# Designing a minibinder against a RimJ/RimL family N-acetyltransferase

Target, the RimJ/RimL family protein N-acetyltransferase from Rudaeicoccus suwonensis: MCVPPRWDDEALTALGVNGFGGAADPRVITALAGDGGRIDSLDLVVAARGRPGPQRLLVPRPDLDRHPRAQLAASWRDELQVLGLADSADVIVTCGRGLGGLAEIGFELAPEVRGGGLIGAVLEATTHLVCPGEVLLASASPGNVASVRALLAVGFAPIGSVQLFSPRGVDA

Starting binder: MRPWTLWKVKDIGKSDEDQRGLLLKDPDGRYAYLTFLTKKDRDEVFEAMAKRVSEVKELIISN

Folding the sequences together gives this model.
Amino acid sequence: MCVPPRWDDEALTALGVNGFGGAADPRVITALAGDGGRIDSLDLVVAARGRPGPQRLLVPRPDLDRHPRAQLAASWRDELQVLGLADSADVIVTCGRGLGGLAEIGFELAPEVRGGGLIGAVLEATTHLVCPGEVLLASASPGNVASVRALLAVGFAPIGSVQLFSPRGVDA
Amino acid sequence: MRPWTLWKVKDIGKSDEDQRGLLLKDPDGRYAYLTFLTKKDRDEVFEAMAKRVSEVKELIISN
Repeated sequence: MCVPPRWDDEALTALGVNGFGGAADPRVITALAGDGGRIDSLDLVVAARGRPGPQRLLVPRPDLDRHPRAQLAASWRDELQVLGLADSADVIVTCGRGLGGLAEIGFELAPEVRGGGLIGAVLEATTHLVCPGEVLLASASPGNVASVRALLAVGFAPIGSVQLFSPRGVDA
Repeated sequence: MRPWTLWKVKDIGKSDEDQRGLLLKDPDGRYAYLTFLTKKDRDEVFEAMAKRVSEVKELIISN
């Protein structure tokens, strides 16, 4: 329904996309990116749904917009909100519209406050940043075990993986 | 790279052969290929994205 025709990209049809199964097919990705194209790393995608009720831990911190995490998120997200703790810069959270226009968070804790349980409270607070029932995404490198464990602990569920790619000469 | 947004998602397609796959293409020609653990997860995410894209398109048209 939302794709009549279901797949209208002749390049994908010519490569037999409908004939390949399983995880991301490297033959399709390589062909679409082509010589000189860009293929980014494969990341884990986890999801939660917005929870009702208020949260008080994270407050708007637009003064943190120059933080590297915030600048990275701004290059990948629309409607970006930068949040953190009221009284320190030890935590930064970004929330914006990412893949497919769905809400997506990013986060970083200063090394000094890692390992003390704060990440769980931070990530729980992020589940209140969207409307109840709304899908909230996060992604992480599979090797970032600490972030993955924390996301799972607060109720994000692994749903799959994502790989970004683009052909040569695509205007970023 | 350019940010992924509701207004930049032009095409969302389910793979006929891989029921756990979902391909996104933005207006600038960038792609994201998602592979889900289950068809149910893929379908739920697809419906959420399609709904959001439809809502944004109606807002733009009516404003």

Nothing was measured in a laboratory: all structures and effects on binding are model predictions.

## Step 1: Thr35→Ser/Leu37→Phe

Binder Thr35, on strand 3, paired its backbone with target Ser161 and touched Ala23. In the following loop, Leu37 lay against target Pro158 and Ile159.

The binder bearing Thr35→Ser/Leu37→Phe was predicted to stick far better than the starting design and became the template, the best design so far and the basis for further edits. It settled differently, keeping its backbone hydrogen bonds at both positions, while Phe37 also reached target Leu44 and Gly160. The ring probably covered this nonpolar patch more fully, although Ser35 may have contributed.

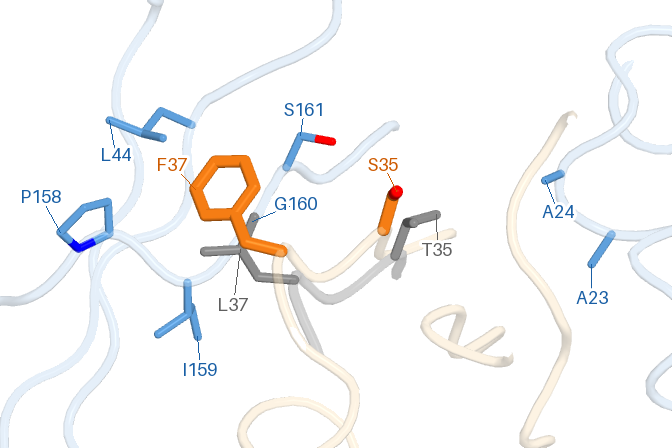
Thr35→Ser/Leu37→Phe near target Ala23, Leu44 and Pro158 to Ser161, with old side chains gray, new ones orange and target residues blue. The close-ups each come from a single predicted structure, whose polar contacts are dashed; a bond that most other predictions lack is treated as absent in the text.

## Step 2: Lys10→Ala/Arg52→Leu

Binder Lys10, on strand 1, rested along target Gly19 to Gly21. Arg52, on the helix, formed a salt bridge with target Glu79, touched Gly101 and sat near the like-charged Arg97.

The computed verdict was a far worse binder, so the template stayed. Ala10 had no stable contact, and Leu52 touched target Gly101 and Leu102 but could not form the salt bridge. The binder moved, and its Phe37 left target Leu44. Either edit could have been responsible.

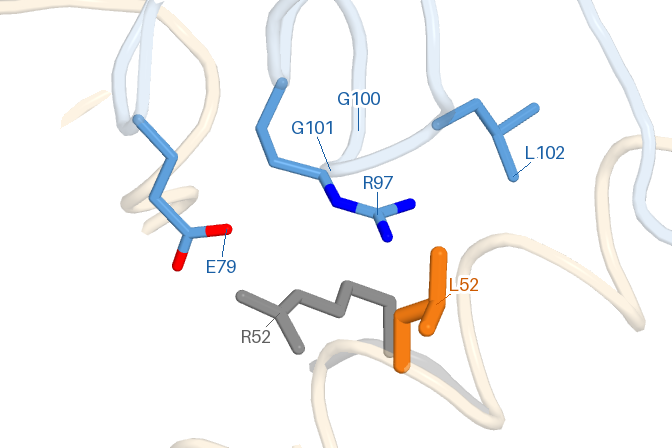
Arg52→Leu beside target Glu79, Arg97 and Gly100 to Leu102.

## Step 3: Ala32→Ser

Binder Ala32, on strand 3, grazed target Leu99 and Val162 to Phe165.

This edit left predicted binding about the same and was not kept. Ser32 brushed the same residues except Phe165. The added hydroxyl apparently fitted but offered little in these largely nonpolar surroundings.

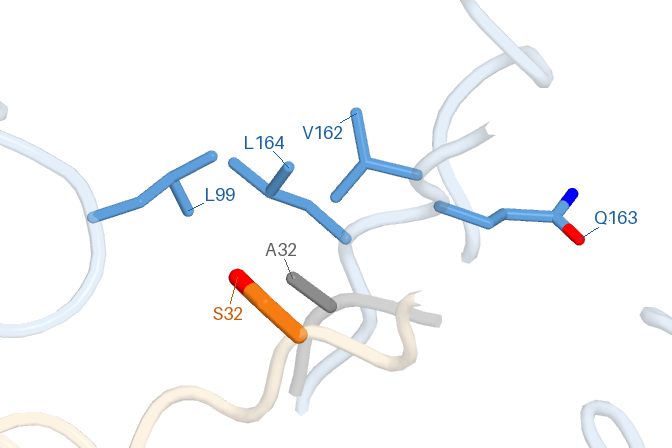
Ala32→Ser near target Leu99, Val162, Gln163 and Leu164.

## Step 4: Phe37→Gln

The binder's Phe37 ring covered target Leu44, Pro158, Ile159 and Gly160.

With glutamine here, the binder was expected to hold far less well than the template. Gln37 kept the backbone hydrogen bond and contact with Ile159, but lost the rest of the patch as the binder shifted. Comparison of leucine, phenylalanine and glutamine suggested that this site rewards broad hydrophobic coverage.

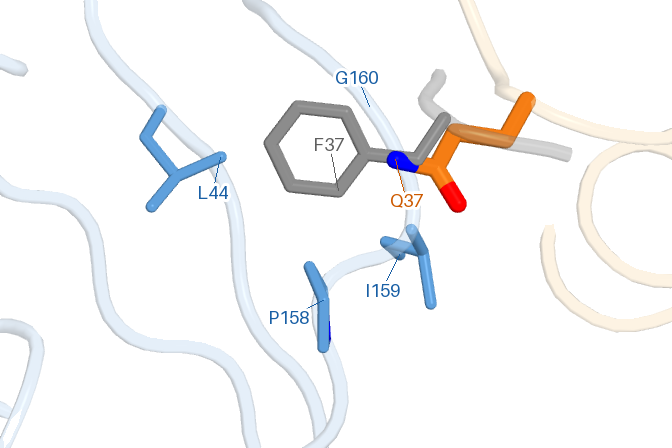
Phe37→Gln against target Leu44, Pro158, Ile159 and Gly160.

## Step 5: Met1→Ala

Met1, at the binder's N-terminus, made only glancing contact with target Asp78 and Glu79.

The prediction was a worse binder. Ala1 made no lasting contact, and in the altered arrangement binder Trp4 lost target Gly100. Methionine may have steadied this end of the chain, though its faint contacts hardly explained the result.

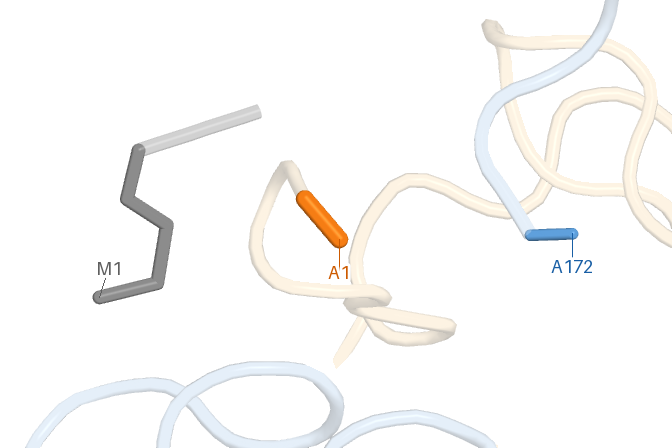
Met1→Ala near target Ala172, with the old binder laid onto the new pose.

## Step 6: Pro27→Trp

Binder Pro27 lay in the loop between strands 2 and 3, without a persistent target contact.

Tryptophan greatly hurt predicted binding. It found no partner either, and the binder repositioned, trading contacts elsewhere. Proline restricts the backbone, so its removal may have loosened the turn leading into strand 3.

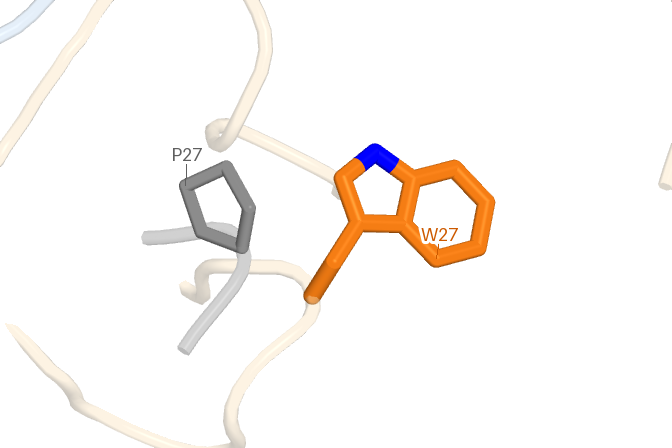
Pro27→Trp, with the old binder laid onto the new pose and no target residue near enough to draw.

## Step 7: Gly29→Glu/Asp41→Gly

Binder Gly29, at the start of strand 3, skimmed target Pro167 and Val170. Asp41, on the helix, leaned against target Ile159.

The resulting binder was modelled as sticking far worse than the template. Glu29 touched Pro167, but Gly41 lost Ile159, and binder Trp4 slipped off target Leu99 and Gly100. Removing glycine beside a turn or placing it in a helix could each have disturbed the fold.

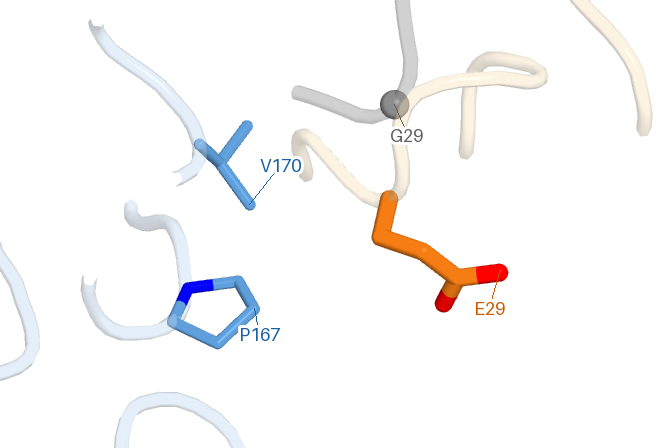
Gly29→Glu beside target Pro167 and Val170.

## Step 8: Tyr31→Met/Glu44→Ser

Binder Tyr31, on strand 3, touched target Leu32 and Phe165 and paired with the latter's backbone. Glu44, on the helix, formed a salt bridge with target Arg49.

This pair was computed to give a worse binder. Met31 kept Phe165 and touched Pro167 but lost Leu32, while Ser44 lost the salt bridge, and the binder shifted. Either the missing ring or the missing charge could have mattered.

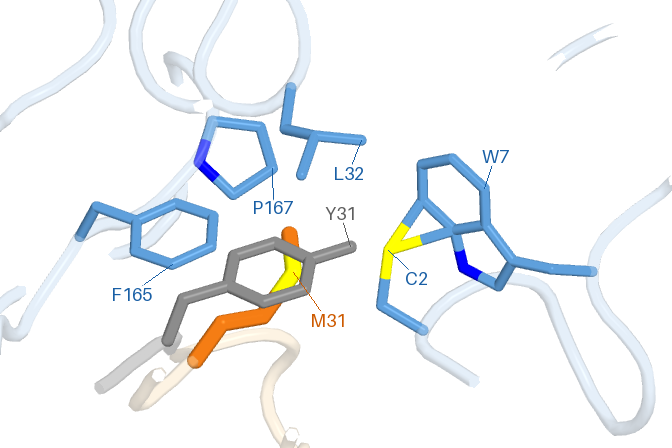
Tyr31→Met among target Cys2, Trp7, Leu32, Phe165 and Pro167.

## Step 9: Arg30→Trp/Tyr31→Arg

Binder Arg30, on strand 3, hydrogen-bonded to the backbone of target Ser75 and touched Trp76, Ser166 and Val170. Its neighbor Tyr31 spanned target Leu32 and Phe165.

Together, the edits sharply reduced predicted binding. In the repositioned binder, Trp30 spread across target Arg38, Trp76 and Leu164 to Ser166 but lost the Ser75 bond. Arg31 lost Leu32 and put a charge beside Phe165 and Pro167. The wider contact at position 30 apparently could not offset these changes.

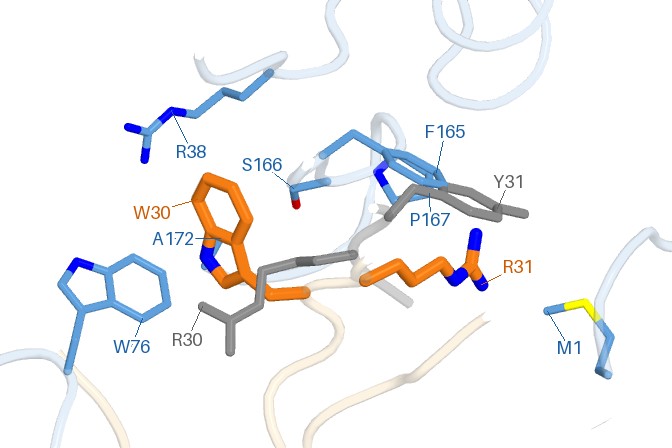
Arg30→Trp/Tyr31→Arg near target Arg38, Trp76 and Phe165 to Pro167.

## Step 10: Pro27→Ile

The binder's Pro27 occupied its loop without engaging the target.

The isoleucine variant was expected to stick worse than the template. Ile27 also made no contact, and the binder moved, losing contacts along strand 1. Like the tryptophan result, this suggested a role for proline in shaping the loop.

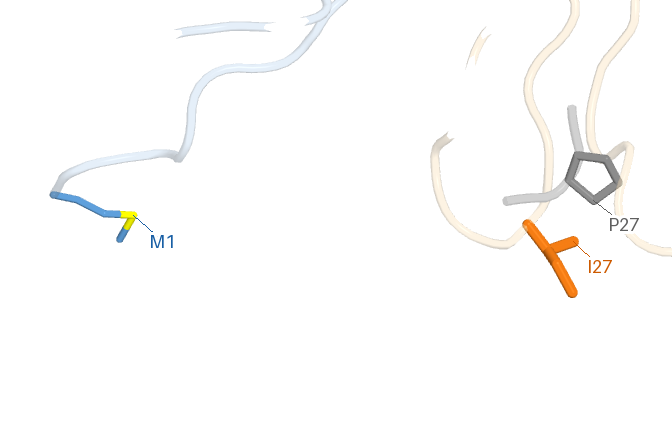
Pro27→Ile near target Met1.

## Step 11: Asp16→Thr/Tyr33→Asn

Binder Asp16, in a loop, lightly touched target Gly19 and Phe20. Tyr33, on strand 3, lay over target Ala23 and Ala24 and paired its backbone with Gln163.

The modelled result was a worse binder. Thr16 made no stable contact. Asn33 kept the backbone bond but exchanged the alanines for target Ile29 as the binder shifted. A small amide probably covered this surface poorly, though its effect was not isolated.

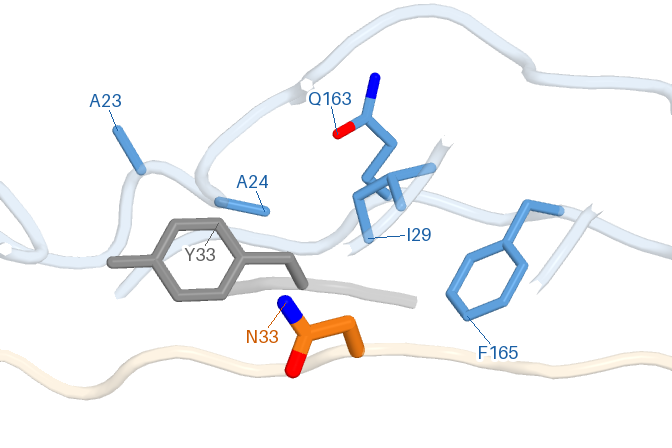
Tyr33→Asn near target Ala23, Ala24, Ile29, Gln163 and Phe165.

## Step 12: Phe46→Tyr/Ser54→Gly

Neither binder Phe46, on the helix, nor Ser54, in the loop after it, had a steady partner on the target.

These edits helped predicted binding, and the design became the template. Neither new residue engaged the target, and binder Lys10 and Ile12 lost their respective contacts with target Gly19 and Asp25. The contacts did not explain the gain, which may have arisen within the binder's fold.

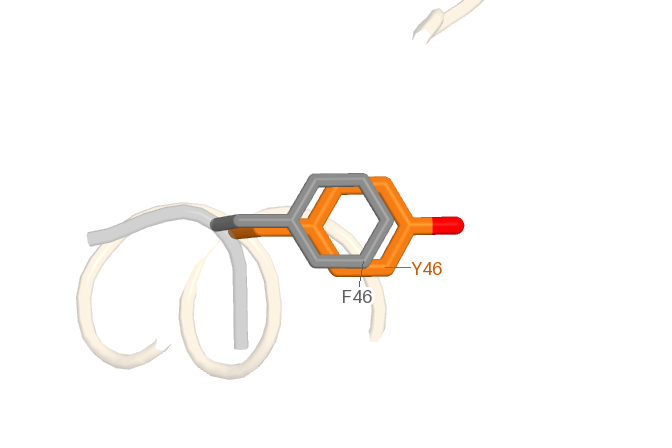
Phe46→Tyr, with no target residue near enough to draw.

## Step 13: Gly21→His

Binder Gly21, on strand 2, made no lasting contact with the target.

The binder bearing histidine was predicted to stick better and became the template. His21 only grazed target Ala23, but the binder resettled. Its Arg2 gained a salt bridge with target Asp78, Trp4 reached Gly98 and Leu24 reached Gly100, while Arg52 lost Glu79. The benefit was probably indirect, through the shape or placement of the sheet.

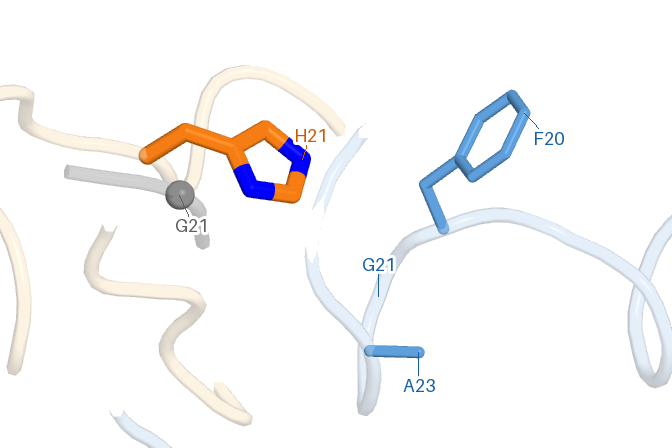
Gly21→His near target Phe20, Gly21 and Ala23.

## Step 14: Tyr33→Lys/Glu44→Asp

Binder Tyr33 now covered target Ala24, Asp25, Val28 and Ile29, and Glu44 still paired with target Arg49.

The prediction was a far worse binder. Lys33 retained only Ile29 and the Gln163 backbone bond, while Asp44 lost the salt bridge, and the binder moved. Lysine probably lacked the ring's breadth and aspartate the reach of glutamate, but their shares could not be separated.

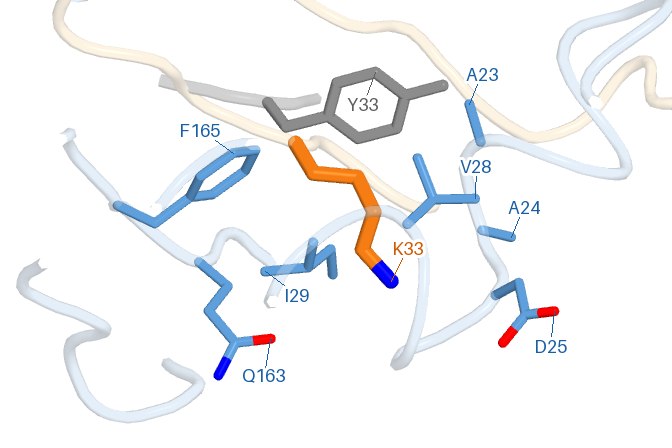
Tyr33→Lys near target Ala23 to Asp25, Val28, Ile29, Gln163 and Phe165.

## Step 15: Met1→Val/His21→Leu

Binder Met1 brushed target Asp78 and Glu79, and His21 brushed target Ala23.

This combination greatly weakened predicted binding. Val1 made no stable contact, Leu21 only skimmed target Phe20, Gly22 and Ala23, and binder Trp4 left target Gly98 to Gly100. Replacing Met1 had hurt before, so leucine could not be blamed alone.

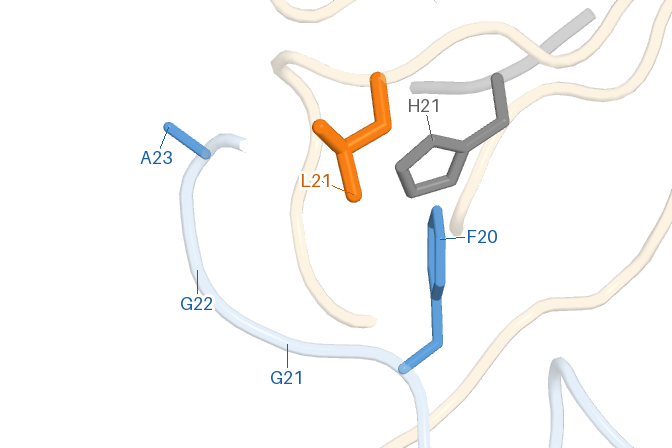
His21→Leu beside target Phe20 to Ala23.

## Step 16: Arg30→Asp/Tyr31→Leu

Binder Arg30 bonded to the backbone of target Ser75 and touched Trp76, Ser166, Val170 and Ala172. Tyr31 contacted target Leu32, Phe165 and Pro167.

The edited binder was computed to stick worse than the template. Asp30 lost the hydrogen bond and made only faint contacts. Leu31, like methionine and arginine before it, missed Leu32. That recurring loss suggested a preference for the ring, although position 31 was never edited alone.

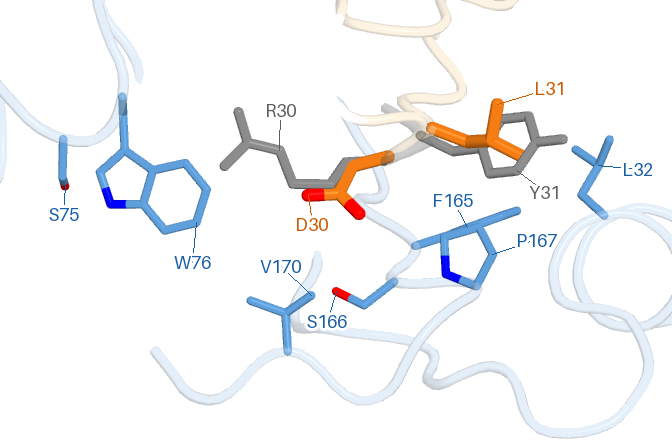
Arg30→Asp/Tyr31→Leu near target Leu32, Ser75, Trp76, Phe165 and Pro167.

## Step 17: Arg30→Asn/Ala48→Asp

Binder Arg30 reached target Ser75 and Trp76, while Ala48, on the helix, rested against target Leu102.

The change was predicted to be roughly neutral and was not kept. Asn30 lost the Ser75 bond and made only light contacts. Asp48 kept Leu102, added target Val135 and took over the Arg49 salt bridge from binder Glu44. Either Arg30 was dispensable or Asp48 compensated for its loss.

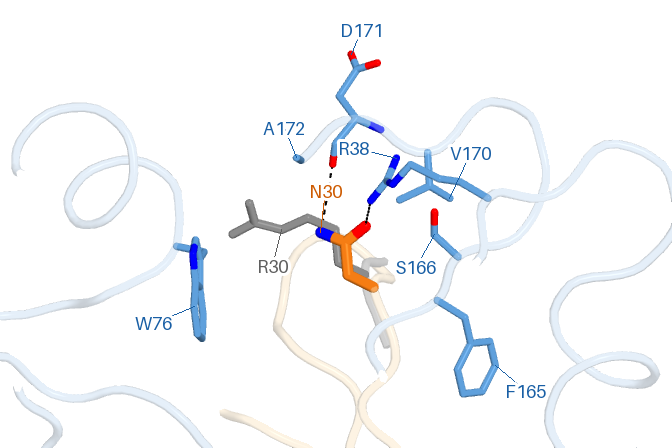
Arg30→Asn near target Arg38, Trp76, Phe165, Ser166 and Val170 to Ala172.

## The final design

The best design came from step 13 and carried Gly21→His/Thr35→Ser/Leu37→Phe/Phe46→Tyr/Ser54→Gly. It was predicted to bind far better than the start, with a confidently modelled interface.

Final binder: MRPWTLWKVKDIGKSDEDQRHLLLKDPDGRYAYLSFFTKKDRDEVYEAMAKRVGEVKELIISN

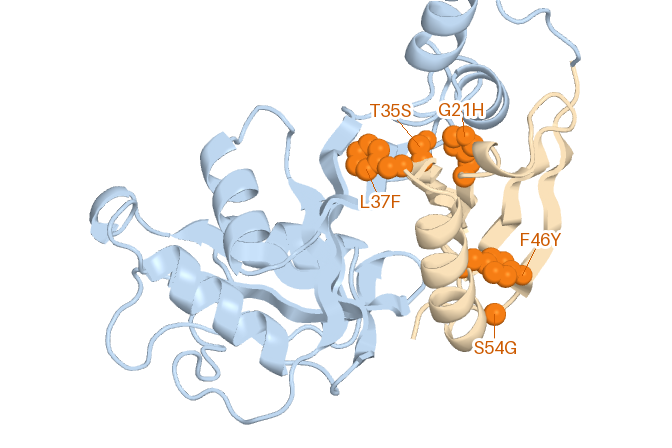
The final complex, with the target pale blue, the binder pale orange and side chains that differ from the start as orange spheres.

## What this target wants

The predictions favored a binder strand paired with the target's edge, with binder positions 31, 33, 35 and 37 hydrogen-bonded to the backbones of target Phe165, Gln163, Ser161 and Ile159. The clearest side-chain preference was a large hydrophobic ring at binder position 37, over target Leu44 and Pro158 to Gly160. Tyrosines at 31 and 33, covering target Leu32 and the Ala24 to Ile29 surface, also appeared favored, though on evidence from paired edits.

Around that strand, the best model placed binder Trp4, Leu24 and Met49 against the target's Gly98 to Leu102 stretch. An acidic helix residue met target Arg49, while binder Arg2 and Arg52 met target Asp78 and Glu134.

The predictions also favored keeping binder Met1, Pro27 and His21 despite their scant contacts, and the Tyr46/Gly54 pair. They tolerated serine at 32, and asparagine at 30 alongside Asp48. They argued against glutamine at 37, giving up either strand 3 tyrosine, and assuming that a residue is free to change because it does not touch the target.